Designing a nanobody against a DUF4440 domain-containing protein from Bacteroidota

Target sequence: MKIETVIDAEIELLTAIKKSDVLALETILHDDLLFNMPDGQTITKEFDLQSYRSGKMKIDFLEATDQIVNIIESAAVVAVAVSLKGSYDNNPINGVFKYIRVWKKIGKNLKVIAGSCVQLA

Starting nanobody: QLQLVESGGGLVQAGGSLRLSCTASGSVFNMGWFRQGPGKEREFVAYINLFLGSKYYADSVKGRFTISRDNAKNTLYLQMNSLKSEDTAVYYCAAKNTPYASAPYVWGKGTRVTVSS

A model of the two together, with the target as the first chain:
Amino acid sequence: MKIETVIDAEIELLTAIKKSDVLALETILHDDLLFNMPDGQTITKEFDLQSYRSGKMKIDFLEATDQIVNIIESAAVVAVAVSLKGSYDNNPINGVFKYIRVWKKIGKNLKVIAGSCVQLA
Amino acid sequence: QLQLVESGGGLVQAGGSLRLSCTASGSVFNMGWFRQGPGKEREFVAYINLFLGSKYYADSVKGRFTISRDNAKNTLYLQMNSLKSEDTAVYYCAAKNTPYASAPYVWGKGTRVTVSS
């Protein structure tokens, strides 16, 4: 697995998030995904998708910086800072968030199988 | 059909600087630079996503290379500072006009950079 394959997958994911592209997200996220939110809540794929399906999630600005990619056989561990401006149900969600995401190659595709997020000050 | 034309390569002393340019003939979504050194496989150098504005760098070039874009000229730049002999390579511009990770890159013909000690 080459680093640019992981970078392209990350770009596709973040693009789908910014566009609320539920069909792309369904393809990119693994069915058994577990993700830790900044508040400590663990969510599943279906819970995550509902925020986009409902139309309540709106992202006006999304920029990734400081990406680190470690490739471990068929898996990739990504650390990345994401600057976000937007709203959920008309409540602002603005900040810089530090993610860990784990990608796994399943067949010919990379899927997100795990992740966590903390908010930086 | 999307076409990419690179320029700015040349011979430079170690510690020196060069700026590479890549002009695209059409719309792009991702643009970046790869390089191939003597006897090596082509490797990622730097990348910019035009929709998000995000920039990505290989570890070997972080802090020395800066990617930037002039949207009016549809031109990508790579500012290469503090050049080392291991930066000697043919530098290729690469781009996609779709967000899909599986889509193939369109490649330029390359521009040669030689860093002498």

The site on this DUF4440 protein is an N-terminal helix and a neighboring strand. The target helix offers hydrophobic Ile3, Ile7, Ile11 and Leu14, acidic Glu4, Asp8 and Glu12, and farther along Thr15, Lys18 and Lys19. The target strand, Phe61 to Ala64, offers backbone groups for hydrogen bonding, with Gln67 in a loop beyond it.

All structures and effects on binding here are computed by structure prediction, not measured. Numbering is sequential along each chain and follows no antibody scheme. Residues belong to the nanobody unless identified as the target's.

The first variant, S54K, replaces a serine that rests against target Ala64 and hydrogen bonds to its backbone. It scores far below the starting design. The complex cannot be modelled with confidence, so no contacts explain the result, though lysine may be too long for this spot.

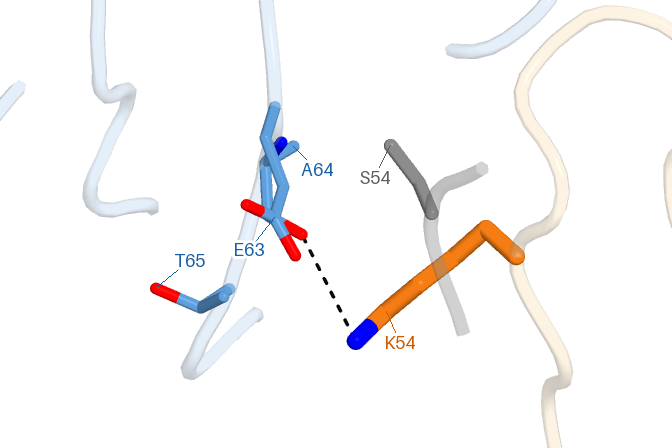
S54K beside target Glu63, Ala64 and Thr65, with the old side chain gray, the new one orange and target residues blue. Only one of the repeated predictions is pictured each time, with dashes for its possible hydrogen bonds; some don't hold up in repeat predictions, and the text doesn't count them.

N30F changes an asparagine lying against target Ile11, and is expected to reduce affinity sharply. Phenylalanine keeps that contact, but Tyr47 and Asn49 lose theirs with the same isoleucine, and Leu52 leaves target Leu62. In this background the ring may disturb its neighbors.

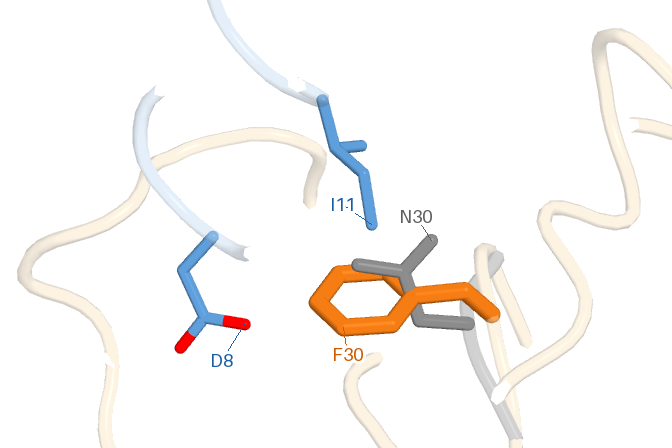
N30F with target Asp8 and Ile11.

G53N adds a side chain where glycine only grazes target Glu63. It comes out ahead in the prediction and becomes the best design so far. Asn53 lies against target Phe61 and Glu63 and hydrogen bonds to the backbone of target Leu62, while the Phe51 backbone gains a bond to target Lys18. The amide probably helps fasten this loop to the strand.

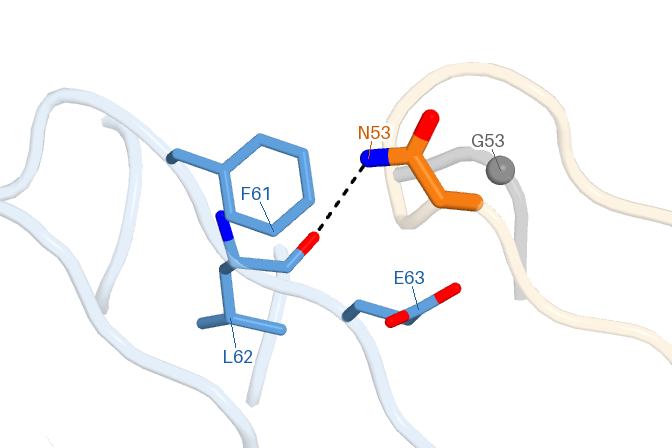
G53N with target Phe61, Leu62 and Glu63.

With Asn53 carried forward, N30F again replaces the asparagine on target Ile11. This time it scores about level and is not kept. The ring touches the same isoleucine and other contacts stay put, suggesting that its earlier cost depends on the surrounding sequence.

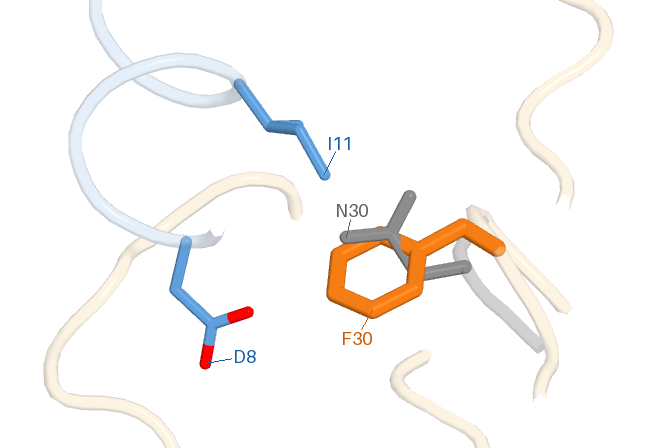
N30F in the Asn53 background, with target Asp8 and Ile11.

Y47A/L52D replaces a tyrosine on target Ile7 and a leucine among target Ile11, Leu14 and Leu62. The pair underperforms in silico. Ala47 has no stable contact, Asp52 retains only target Leu62, and Asn53 loses its strand hydrogen bond. Either removing the ring or putting charge in a hydrophobic patch could be responsible.

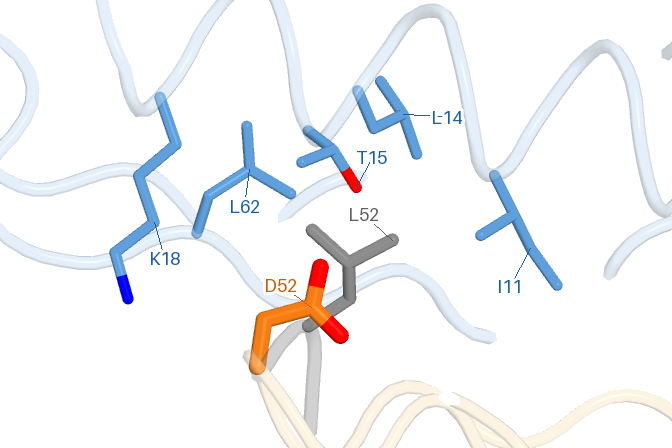
L52D with target Ile11, Leu14, Thr15, Lys18 and Leu62.

In F51N/Y100W, the outgoing phenylalanine covers target Thr15, Lys18 and Lys19, while the tyrosine hardly reaches target Glu12. The combination is computed to be strongly unfavorable. Asn51 keeps just its backbone bond to target Lys18, Trp100 stays peripheral, and Asn53 loses its strand bond. Lost aromatic packing is a plausible cause, although neither replacement is tested alone.

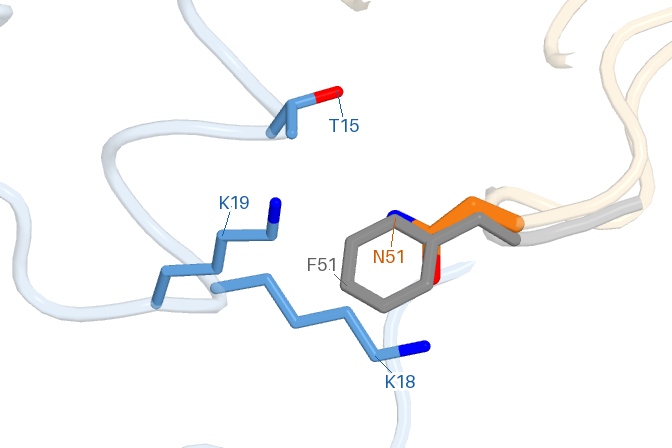
F51N with target Thr15, Lys18 and Lys19.

Y105R exchanges a tyrosine that hydrogen bonds to target Asp8. Predicted affinity is essentially unchanged, so the tyrosine stays. Arginine forms a salt bridge with the same aspartate, apparently trading one polar interaction for another of similar worth.

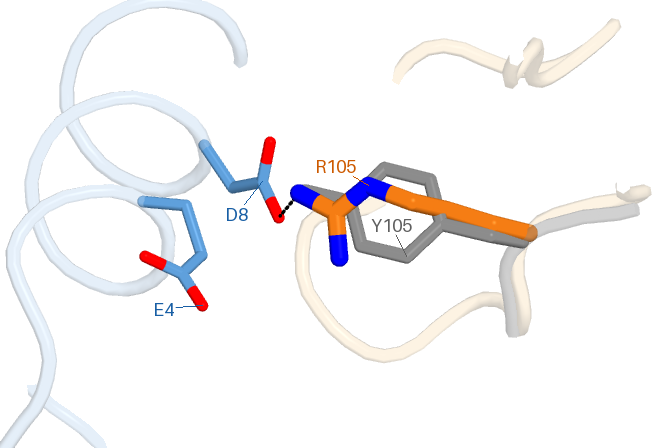
Y105R with target Glu4 and Asp8.

N30W puts tryptophan in place of the asparagine touching target Ile11. It scores below the best design so far. The indole still meets that isoleucine, but Tyr56 no longer does, and both Asn53 and Ser54 lose their strand hydrogen bonds. Its bulk may nudge the nanobody out of position.

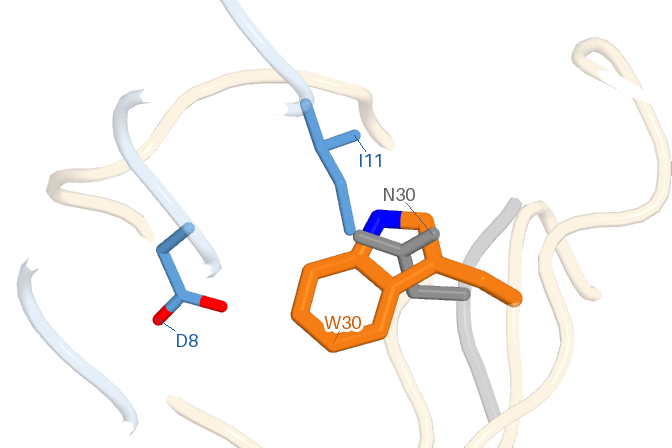
N30W with target Asp8 and Ile11.

F29Y adds a hydroxyl to the ring resting on target Thr15. The variant comes out behind in the prediction. Tyr29 keeps the packing and gains a hydrogen bond to that threonine, yet Asn53 loses its bond to target Leu62. The new bond may not repay the adjustment it requires elsewhere.

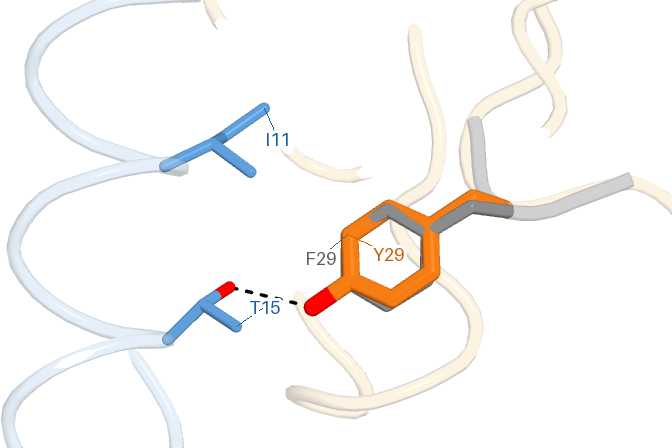
F29Y with target Ile11 and Thr15.

Y100S/Y105R replaces two tyrosines, the first skimming target Glu12 and the second bonded to target Asp8. Together the replacements are expected to enhance affinity, and both are carried forward. Ser100 remains marginal, while Arg105 forms its salt bridge and also lies against target Glu4. Since Y105R alone is neutral, the gain seems to need the serine, by itself or with the arginine, but its contacts do not show why.

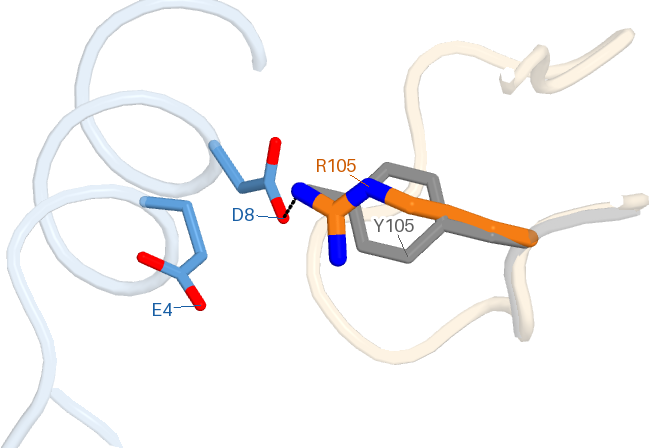
Y105R, made alongside Y100S, with target Glu4 and Asp8.

S54V/A101Y alters the serine bonded to target Ala64 and an alanine seated against target Asp8 and Glu12. It is computed to be unfavorable. Tyr101 reaches target Thr5, Ala9 and Leu110 and bonds to the backbone of target Lys108 and Leu110, whereas Val54 touches target Ala64 without a hydrogen bond. Losing the serine hydroxyl may outweigh the added contacts, or the tyrosine may carry its own cost.

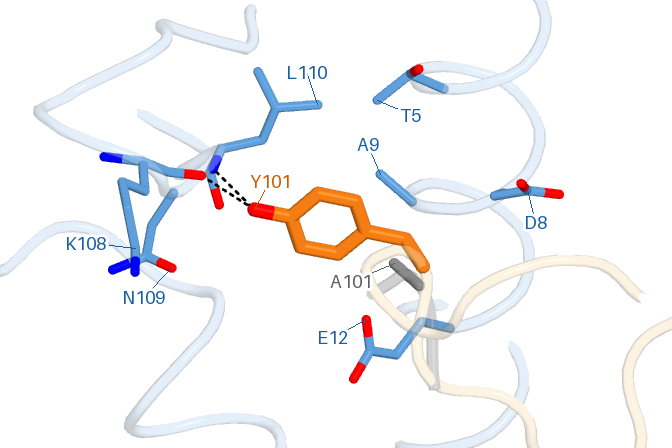
A101Y with target Thr5, Asp8, Ala9, Glu12 and Lys108 to Leu110.

S100R introduces a positive charge where serine just brushes target Glu12. The prediction hardly moves, and serine is retained. Tyr47 gains a hydrogen bond to target Asp8, but the arginine forms no salt bridge, probably because it sits at the rim of the interface.

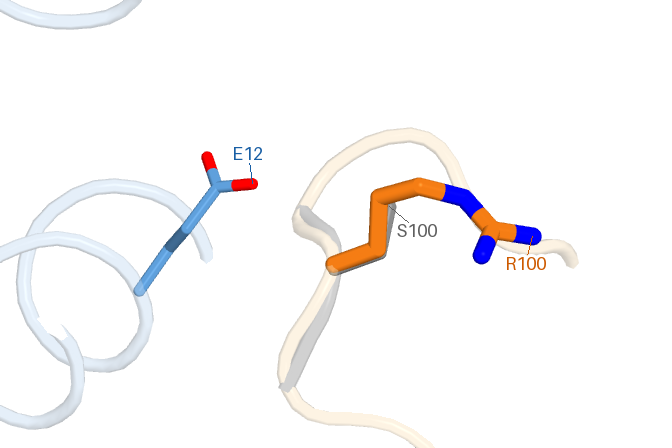
S100R with target Glu12.

F51P/S54G removes both the ring over target Thr15, Lys18 and Lys19 and the hydroxyl bonded to target Ala64. This variant falls far behind in the prediction. Pro51 makes no lasting contact, and Gly54 scarcely meets the strand. Both losses could matter, as could the altered backbone preferences that proline and glycine bring to a loop.

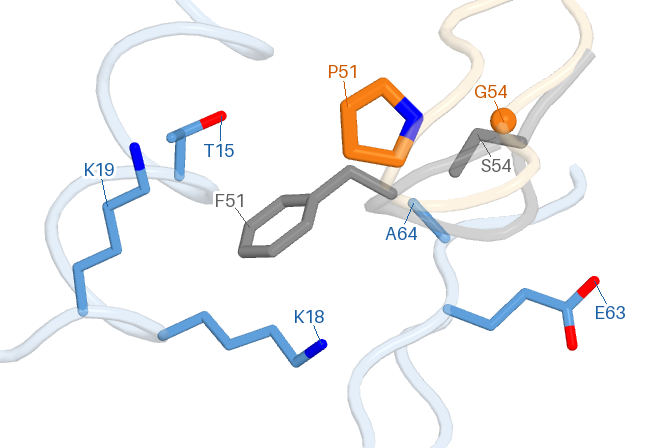
F51P/S54G with target Thr15, Lys18, Lys19, Glu63 and Ala64.

L52W/Y56K changes the leucine on target Ile11, Leu14 and Leu62, along with a tyrosine spanning target Ile7, Ile11 and Gln67. It scores far below the best design so far. No reliable binding pose emerges, so crowding by tryptophan and a charge beside the isoleucines are only possible explanations.

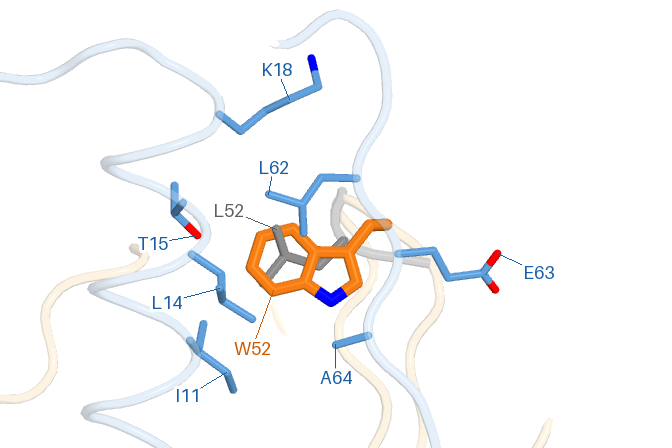
L52W with target Ile11, Leu14, Thr15, Lys18 and Leu62 to Ala64.

N30S shortens the asparagine next to target Ile11. It is computed to be roughly neutral and is not adopted. Ser30 has no consistent contact and Asn53 loses its strand bond, but Tyr47 and Asn49 now reach that isoleucine, which may compensate.

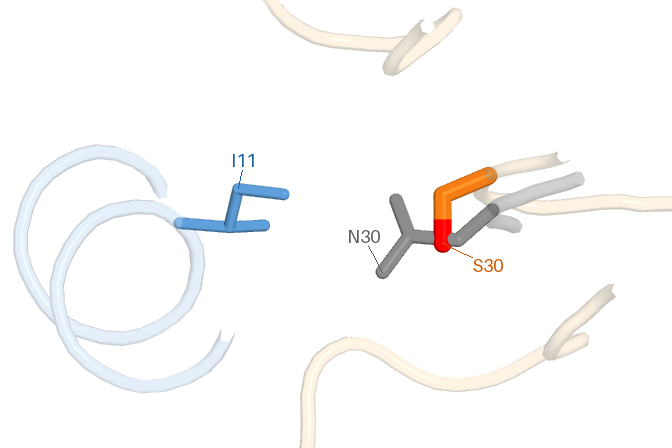
N30S with target Ile11.

L52G strips away the side chain lodged among target Ile11, Leu14 and Leu62. A large drop in affinity is predicted. Glycine holds no steady contact, and the nanobody shifts, taking Phe29 and Phe51 off target Thr15 and Phe44 off target Ile7. This single replacement suggests that Leu52 sets the pose by bridging helix and strand.

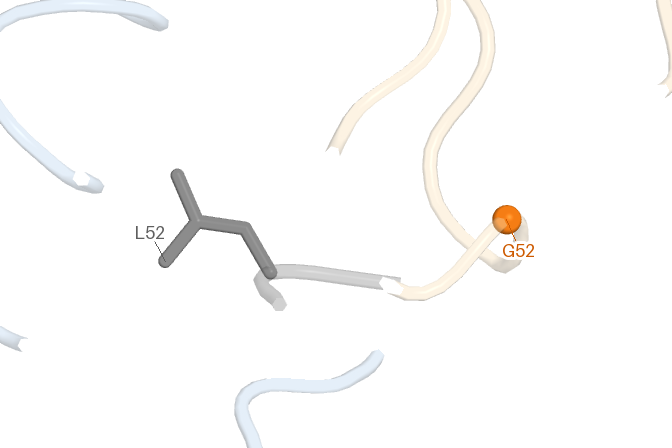
L52G, with the previous nanobody superimposed on the variant's pose.

N49V swaps an asparagine that only skims target Ile11 for a nonpolar residue of similar size. It outperforms the best design so far in silico and is kept. Val49 packs against that isoleucine, as does Tyr47, which also bonds to target Asp8, while Asn30 loses its contact. A compact branched hydrocarbon probably suits this greasy surface better than an amide.

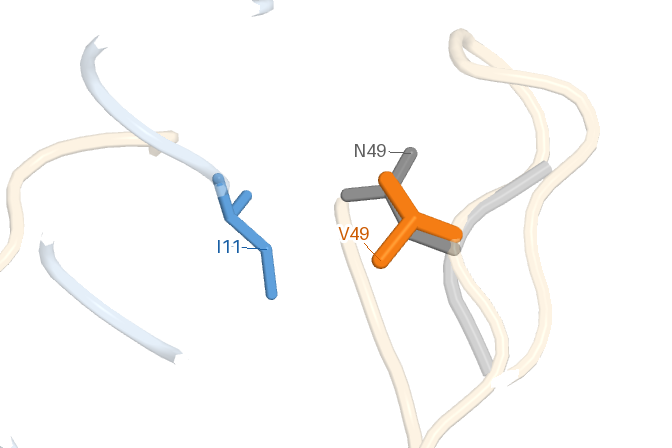
N49V with target Ile11.

On the Val49 design, S100R again replaces the serine at the fringe of target Glu12. The two designs score about the same, so serine stays. Arginine still hardly engages the glutamate, and Ala101 loses its backbone bond to it. Merely bringing opposite charges near each other seems to achieve little here.

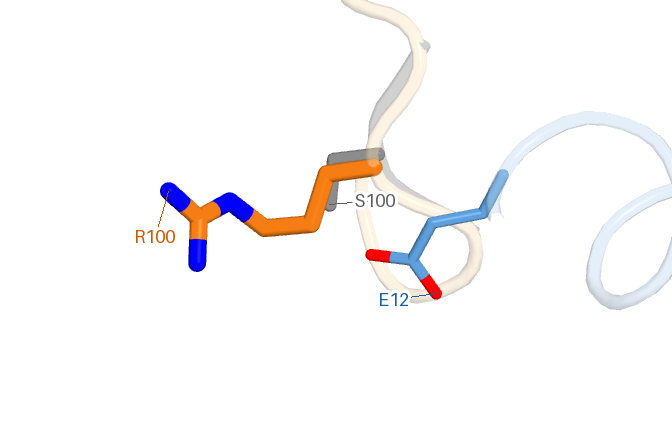
S100R in the Val49 background, with target Glu12.

S54D puts a carboxylate in place of the hydroxyl bonded to the backbone of target Ala64. It underperforms badly in silico. Asp54 keeps a bond there and presses against target Glu63 and Ala64, while Leu52 leaves target Leu62 and Asn53 leaves target Phe61. Repulsion from the glutamate and the cost of partly burying a charge are likely contributors.

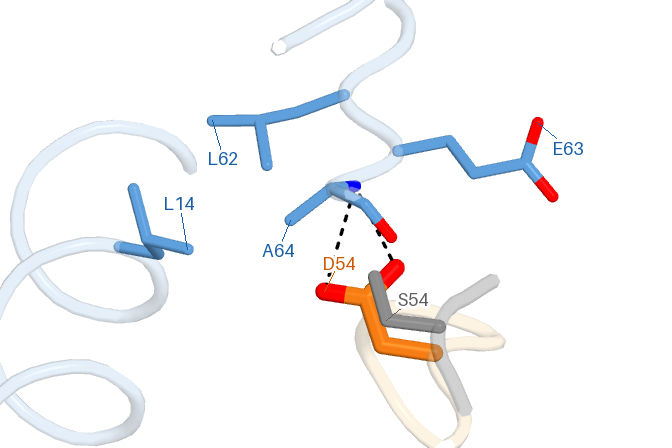
S54D with target Leu14, Leu62, Glu63 and Ala64.

The best design overall is N49V/G53N/Y100S/Y105R, which scores far above the starting nanobody and has a confidently predicted interface.

Its sequence: QLQLVESGGGLVQAGGSLRLSCTASGSVFNMGWFRQGPGKEREFVAYIVLFLNSKYYADSVKGRFTISRDNAKNTLYLQMNSLKSEDTAVYYCAAKNTPSASAPRVWGKGTRVTVSS

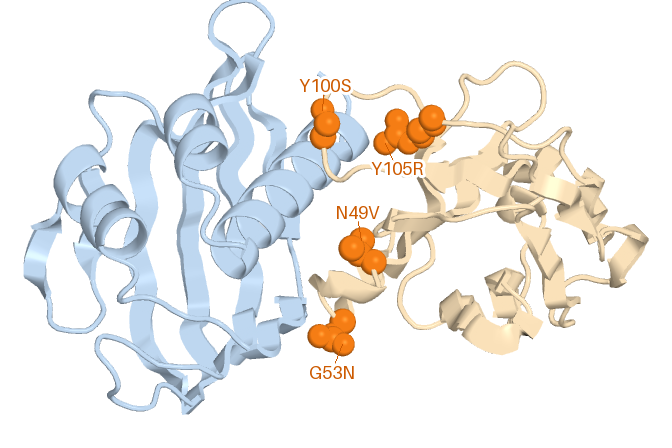
The whole final complex, with the target pale blue, the nanobody pale orange and side chains that differ from the start as orange spheres.

The predictions favor a binder that covers the hydrophobic face of the target helix with well-fitted nonpolar side chains. That means leucine at 52 between helix and strand, compact valine at 49 on target Ile11, and Phe44, Tyr47 and Tyr56 around target Ile7. Phe29 and Phe51 cover the region around target Thr15, though the evidence for positions 47, 51 and 56 comes only from paired replacements, and Phe44 is untested.

Along the target strand they favor small, neutral hydrogen bonders, Asn53 and Ser54. Target Asp8 is met by positive Lys96 and Arg105, with the arginine part of a gain only when Ser100 accompanies it. Position 100 accepts serine or arginine about equally, and position 30 gains nothing from extra bulk.

The predictions argue against charge of either sign at 54, removing the side chain at 52, tyrosine at 29 and tryptophan at 30. New contacts deserve caution whenever they come at the expense of the helix packing or the hydrogen bonds to the strand.